# A nanobody against plasmid stabilization protein, mutation by mutation

The starting design is a nanobody that sits on plasmid stabilization protein with its CDR2 alongside a target strand and its CDR3 across the neighbouring helices. All structures and binding effects described here are computed predictions, not measurements.

Target sequence: MSLTYQLTLNRDAIKFVAKQERAVQERIRKSLLGLTVRPPVGDIRPMKGYDKRFRLRVGSYRILFEINHQEQVIYILAIDNRGDIY

Starting nanobody: EVQLVESGGRLVRTGGSLRLSCAASGFTFSKLAMGWFRQAPGKEREVVAAIDRDDIITWHADFVKGRFTISRDNAKNTVYLQMNSLKPEDTAVYYCAANNWFIGLFNSNYLYWGQGTQVTVSS

This is the structural model for those sequences.
Amino acid sequence: MSLTYQLTLNRDAIKFVAKQERAVQERIRKSLLGLTVRPPVGDIRPMKGYDKRFRLRVGSYRILFEINHQEQVIYILAIDNRGDIY
Amino acid sequence: EVQLVESGGRLVRTGGSLRLSCAASGFTFSKLAMGWFRQAPGKEREVVAAIDRDDIITWHADFVKGRFTISRDNAKNTVYLQMNSLKPEDTAVYYCAANNWFIGLFNSNYLYWGQGTQVTVSS
């Protein structure tokens, strides 16, 4: 029996990924799959004030997600690119 | 060349359940992201659910959450849509679609389409 969590993205996150070049899509996809294993892989930091909400850094991209352990589902709430700030 | 054939659409009563199947033939099914779309008379075709080439990443439209579940069996080259708690507004032709890489929410994201299967939900 696998302990792999399921993962879903909200509508805006899917639209964001769909606009990226193939290589970026694959890098984001691999990083998201890393969240579905135990222990999760990646540059993960908890969000202040939230028990189940986290962010994952993938290069210049930032991924906001929540974990529902009871359902074993990871919800991707937002993906954006902060590398263009400067 | 990928061919997609839907089956399982029929008349059911409100509150009933159906499972739609989409059999794929030809190219490498395990490399395809898959989606289910539906089109009611006089309306635009809209996405219902989508699934990544692994069966780990999924998406469901808000109007079907808790009622419909997309799944796939790569050994059988088949994607499924389990439809529970059916309502008259679910009446539509349901289409299976495939894309080469990542799931998408628009018709233009999908390269290959089935012929559709009719689902009719009576009061």

Numbering is sequential along each chain and follows no antibody scheme. In CDR2, binder I56 and T58 form backbone hydrogen bonds with target L7, while I56 and I57 lie against target L33. Binder D52 and D54 form salt bridges with target R29. Between them, R53 pairs with target E26 while sitting close to the like charge of R29.

In CDR3, binder W101 rests on target R22, Q25 and E26, and F102 on target L9, V17 and R29. Binder I103 and L105 join W59 around target I14, and binder F106 leans on target K15. This is the first working design, and each step is compared with the working design of the moment.

## Step 1: L105F

If L105F is introduced, binding is predicted to weaken sharply. The CDR3 leucine lies against target R11 and I14, and with phenylalanine there the nanobody cannot be placed reliably on the target. Both side chains are hydrophobic, so the trouble is probably shape, with a broad, rigid ring fitting poorly where a branched chain sits. Leucine stays.

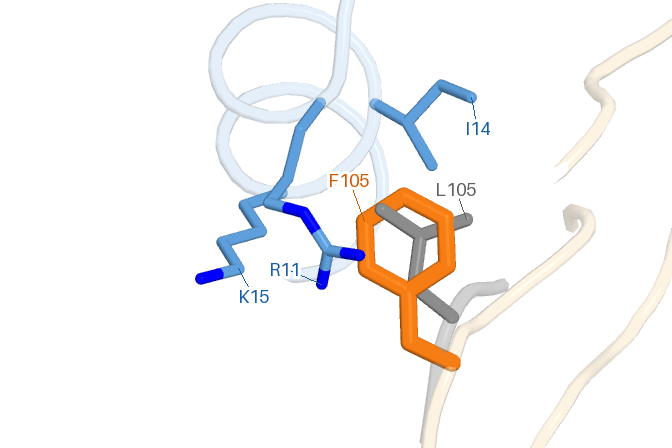
L105F beside target R11, I14 and K15, with the old side chain in gray, the new one in orange and target residues in blue. The close-ups each come from a single predicted structure, whose polar contacts are dashed; the text follows the consensus of the predictions, so the two can differ.

## Step 2: F102S

Predicted binding after F102S is much weaker. The phenylalanine reaches from CDR3 to target L9, V17 and R29, spanning the strand and the helices. The variant has no dependable pose to inspect, but a small, polar serine would presumably leave that largely nonpolar surface uncovered. The mutation is dropped.

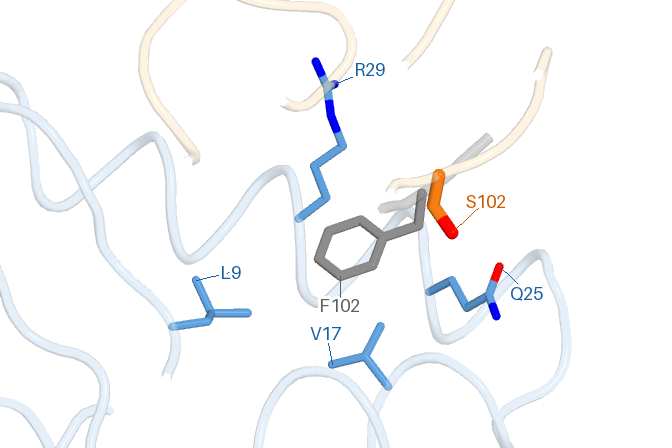
F102S with target L9, V17, Q25 and R29.

## Step 3: G104I

The binder bearing G104I falls far short of the working design in the prediction. This CDR3 glycine only grazes target I14, so lost contacts do not explain the result, and the variant's placement is uncertain. A β-branched side chain may restrict the loop's backbone or crowd its neighbours. Glycine is retained.

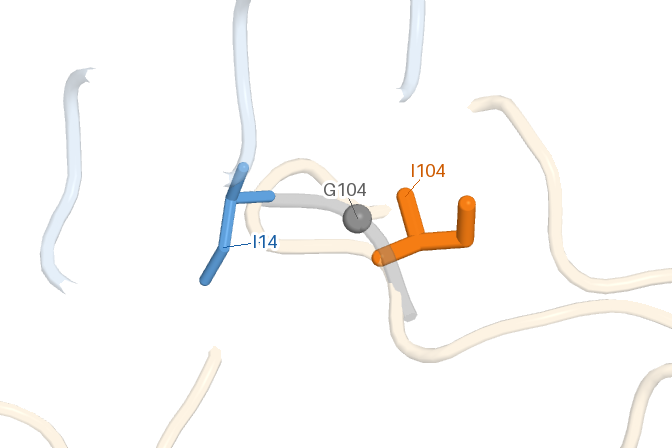
G104I next to target I14.

## Step 4: D52M, D54Y and I57F

Should D52M, D54Y and I57F be adopted, the target is expected to be held more weakly. These CDR2 mutations remove both carboxylates that pair with target R29 and put a ring where isoleucine meets target L7 and L33. No convincing complex emerges. Lost charge pairing and added bulk are both plausible causes, and they cannot be separated here. The set is discarded.

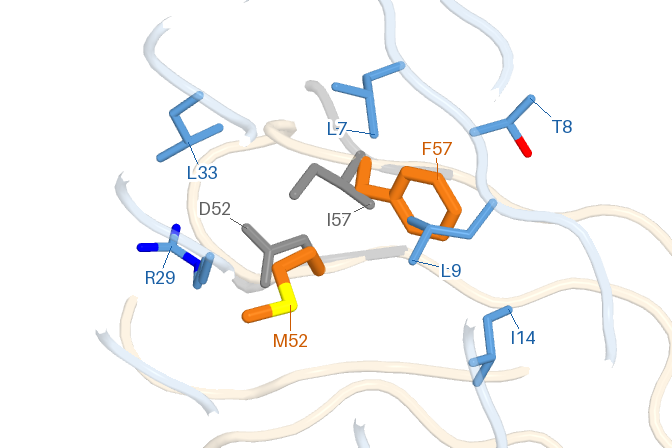
I57F and D52M, laid onto the earlier design's pose, with target L7, T8, L9, I14, R29 and L33.

## Step 5: R53W

If R53W goes into CDR2, modelled binding drops steeply. The arginine forms a salt bridge with target E26 and lies against target R29. Tryptophan would remove the repulsion from R29, but it gives up the bridge and brings a large, rigid ring to a charged surface. That bulk may be hard to accommodate, though the pose is too uncertain to show it. The working design is unchanged.

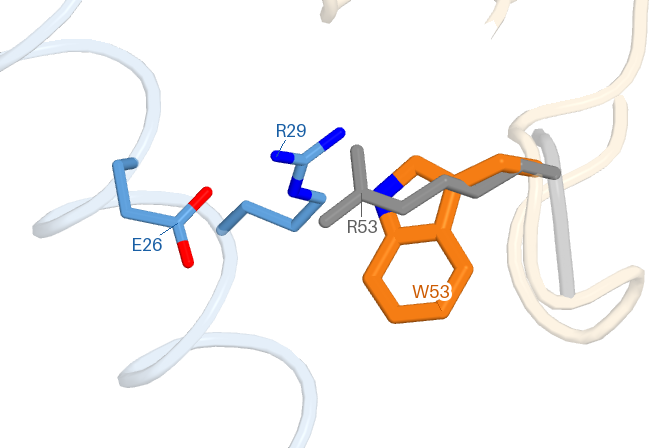
R53W with target E26 and R29.

## Step 6: D55L

Computed binding after D55L is weaker. Aspartate and leucine alike only brush target Q6 from this CDR2 position, and the changes appear elsewhere. Binder D54 gains contact with target L33, and I56 with target Q6 and L7, while binder D52 loses its packing against R29 and T58 its hydrogen bond to target T8. This suggests a small, unfavourable resettling of the loop. Aspartate stays.

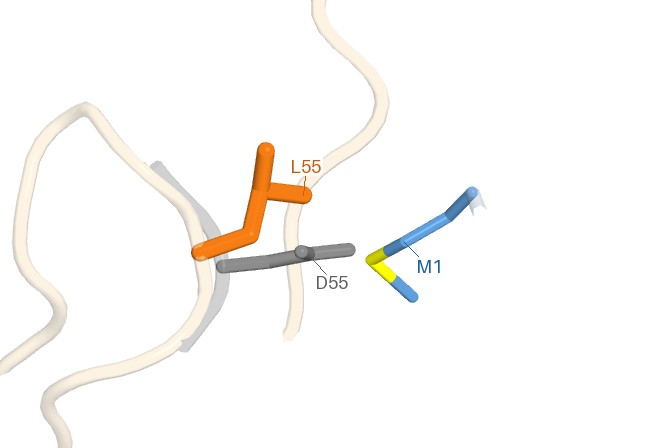
D55L with target M1.

## Step 7: D54I, I56V and F102Y

The binder bearing D54I, I56V and F102Y is predicted to underperform the working design by a wide margin. D54I removes a salt bridge to target R29, I56V trims a side chain lying on target T4, L33 and T36, and F102Y adds a hydroxyl to the ring beside target L9 and V17. Any of these could be costly, and there is no trustworthy pose to narrow it down. None is kept.

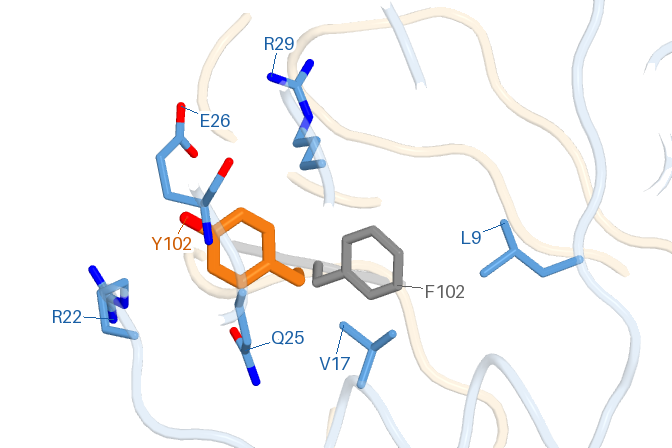
F102Y, laid onto the earlier design's pose, with target L9, V17, R22, Q25, E26 and R29.

## Step 8: R53L, D55L and W101A

Should R53L, D55L and W101A be adopted, the target is expected to be held about as tightly as before. Binder L53 gives up the bridge to target E26 but still lies against R29, now without a like charge. L55 only skims target Q6. Alanine at 101 loses the tryptophan's contacts with target R22 and E26 and scarcely reaches Q25. Elsewhere, binder D54, I56 and F102 gain contacts with target L33, Q6 and Q25, respectively.

Since D55L alone is unfavourable, the other mutations may compensate for it. Neither the E26 bridge nor the large ring at 101 seems indispensable in this combination. With no net gain, the working design stays as it is.

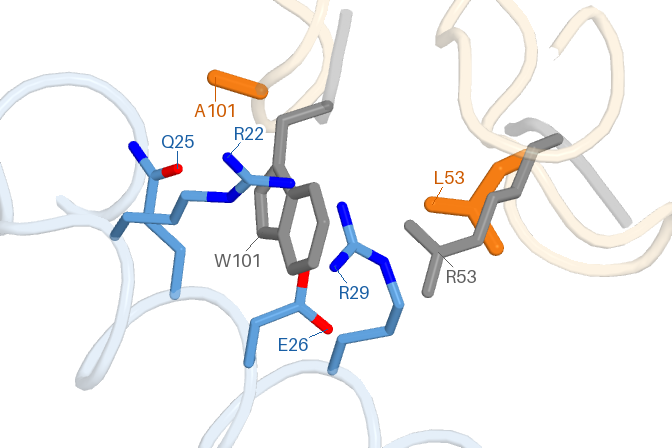
W101A and R53L with target R22, Q25, E26 and R29.

## Step 9: D52G, I56N and W59E

If D52G, I56N and W59E are introduced, binding is predicted to weaken greatly. Glycine removes a partner for target R29, asparagine brings a polar amide to the surface around target L33 and T36, and glutamate puts a charge where tryptophan covers target I14. The variant finds no well-defined position. Stripping nonpolar surface from CDR2 is a likely contributor, though no single mutation can be blamed. All three are dropped.

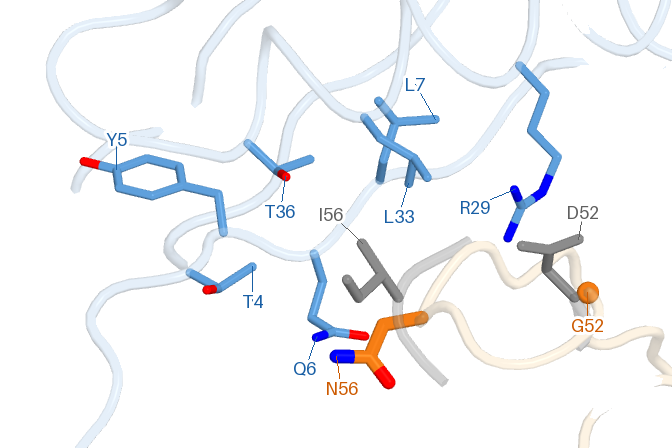
I56N and D52G, laid onto the earlier design's pose, with target T4, Y5, Q6, L7, R29, L33 and T36.

## Step 10: I103F

Predicted binding after I103F is stronger. Both the old and the new CDR3 side chain rest on target I14, so the gain does not come from a new partner. The flat phenyl ring probably covers this hydrophobic spot more fully than isoleucine does. I103F is carried forward into the working design.

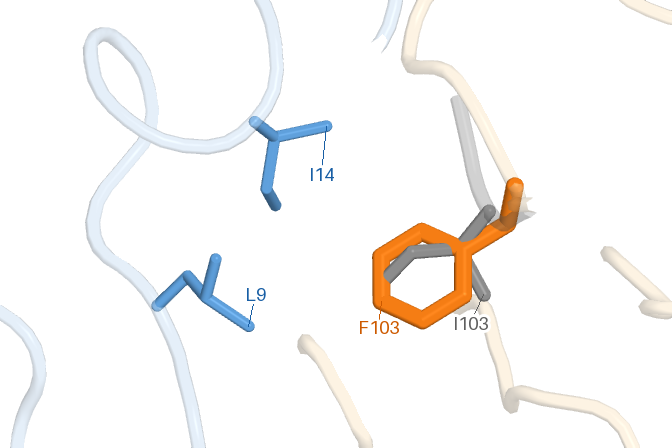
I103F with target L9 and I14.

## Step 11: T58S, W59H and L105Q

The binder bearing T58S, W59H and L105Q does far worse in the prediction than the new working design, and its docking is unresolved. Serine could in principle preserve the backbone hydrogen bonds from T58 to target L7 and T8. Histidine and glutamine, however, replace side chains that cover target I14 with more polar ones. That may spoil the hydrophobic cluster, although the effects are not isolated. The set is left behind.

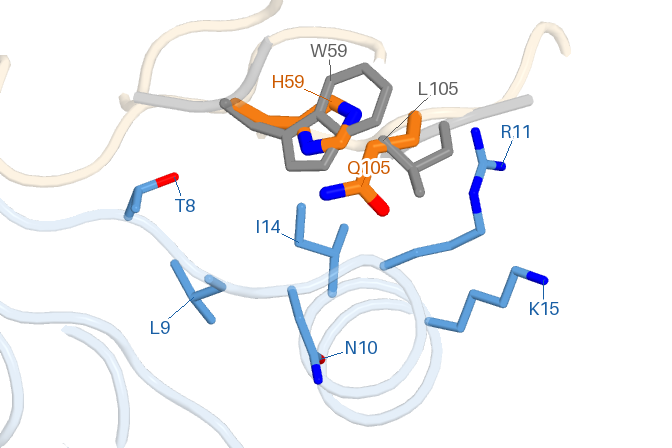
L105Q and W59H, laid onto the earlier design's pose, with target T8, L9, N10, R11, I14 and K15.

## Step 12: W59I, F102I and F103Y

Should W59I, F102I and F103Y be adopted, the modelled hold on the target becomes much looser. Binder W59 and F103 flank target I14, and F102 meets target L9 and V17. Two rings become smaller branched chains and the third gains a hydroxyl, which could leave gaps and a polar group without a partner. No reliable structure is available to confirm this, and the three aromatic residues stay as they are.

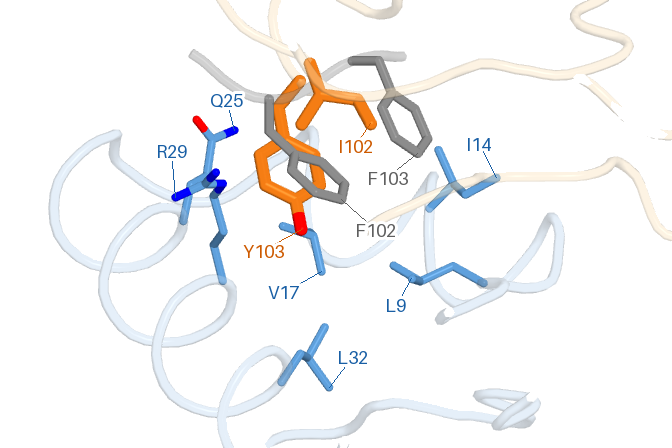
F103Y and F102I with target L9, I14, V17, Q25, R29 and L32.

## Step 13: F103W

If F103W is introduced, computed binding falls off heavily. Phenylalanine sits against target I14, whereas the tryptophan variant cannot be positioned with any assurance. Taken with I103F, this suggests a site of limited size, where a phenyl ring fits better than isoleucine but an indole is too large or awkwardly shaped. F103 is retained.

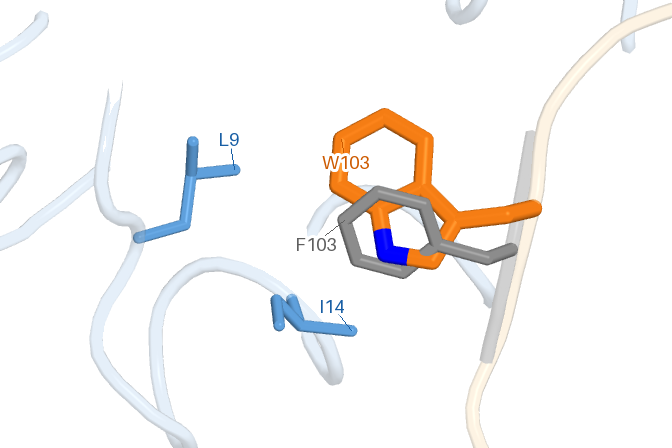
F103W with target L9 and I14.

## Step 14: T58H, W101Y and F102W

Binding after T58H, W101Y and F102W is predicted to be far weaker. Binder H58 loses the hydrogen bonds to target L7 and T8 and makes only glancing contact with Q6 and L7. Y101 keeps target R22 but not E26. W102 keeps target V17 and meets Q25 and R29, but leaves L9.

The rest of CDR2 shifts too: D52 loses its salt bridge to target R29, R53 no longer lies against that arginine, and I56 trades packing on target T36 for L7. Bulk at 58 or 102 may be levering the binder away from the strand. The combination is rejected.

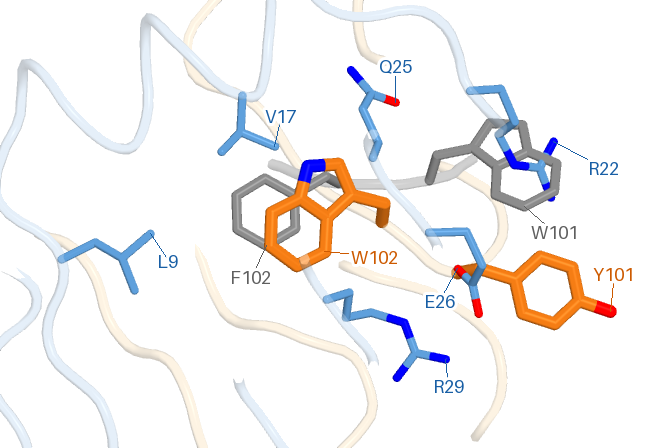
F102W and W101Y with target L9, V17, R22, Q25, E26 and R29.

## Step 15: R53E, F102Y and L105Y

The binder bearing R53E, F102Y and L105Y is predicted to trail the working design badly, with no credible bound arrangement. Glutamate at 53 might suit target R29, but it would face a like charge in E26, the arginine's former partner. The tyrosines add a hydroxyl near target L9 and V17 and a ring against target R11 and I14. The latter recalls L105F, though any of the three could contribute. None is carried forward.

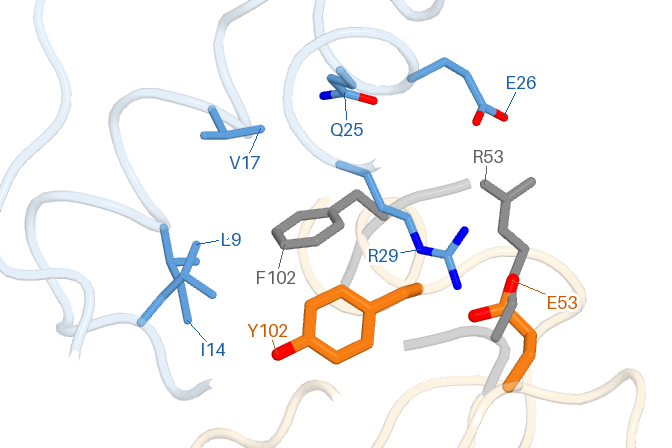
F102Y and R53E with target L9, I14, V17, Q25, E26 and R29.

## Step 16: D52E, W101Y and G104E

Should D52E, W101Y and G104E be adopted, the target is expected to be held more tightly. Binder E52 still lies against target R29, but the salt bridges to it from both 52 and D54 are lost. Y101 keeps target R22 and lets go of E26. E104 just reaches target A18, where glycine grazed I14.

These contacts, mostly losses, do not explain the gain. Extra negative charge may suit a target face rich in arginine and lysine, but that is conjecture, and no one mutation can take the credit. All three are kept.

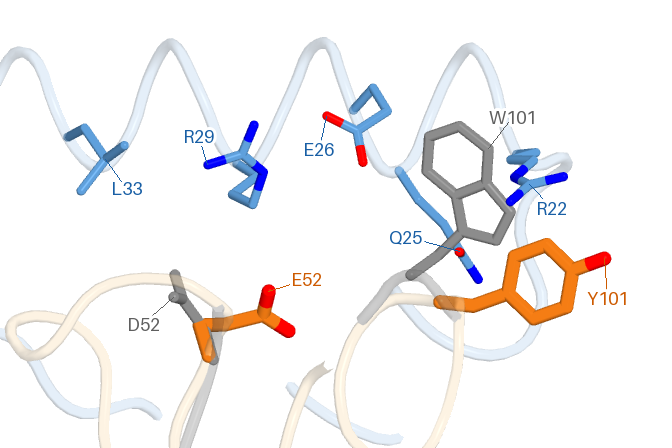
W101Y and D52E with target R22, Q25, E26, R29 and L33.

## The design with D52E, W101Y, I103F and G104E

The best design of the run carries D52E, W101Y, I103F and G104E. It is predicted to bind far better than the starting nanobody, with moderate confidence in the modelled interface.

Final nanobody: EVQLVESGGRLVRTGGSLRLSCAASGFTFSKLAMGWFRQAPGKEREVVAAIERDDIITWHADFVKGRFTISRDNAKNTVYLQMNSLKPEDTAVYYCAANNYFFELFNSNYLYWGQGTQVTVSS

CDR2 still pairs with the target strand, and binder D55 now makes a backbone hydrogen bond to target Q6. In CDR3, F102 sits among target L9, V17, Q25 and R29, while F103 covers target I14.

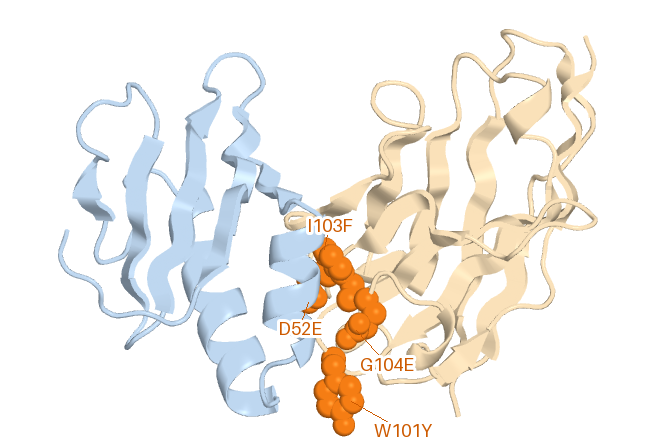
The whole final complex, with the target in pale blue, the binder in pale orange and the side chains that differ from the start as orange spheres.

## What this target wants from a binder

The predictions favor a backbone pairing with target L7, made by binder I56 and T58 and supported by isoleucines at 56 and 57 against target L33. Beside it they favor a closely fitted hydrophobic cluster: phenylalanine at binder 102 over target L9 and V17, with tryptophan at 59, phenylalanine at 103 and leucine at 105 around target I14.

The charged edge allows more latitude. The favored designs keep acidic residues at binder 52 and 54 near target R29, although direct salt bridges appear unnecessary. In suitable combinations, 53 accepts leucine, 101 tyrosine or alanine, and 104 glutamate.

The single mutations argue against serine at 102, tryptophan at 53 or 103, phenylalanine at 105, isoleucine at 104 and leucine on its own at 55. Every variant that alters W59, F102 or L105 is predicted to bind far worse, mostly alongside other mutations, so the predictions favor preserving those side chains and keeping the cluster nonpolar and closely matched in size.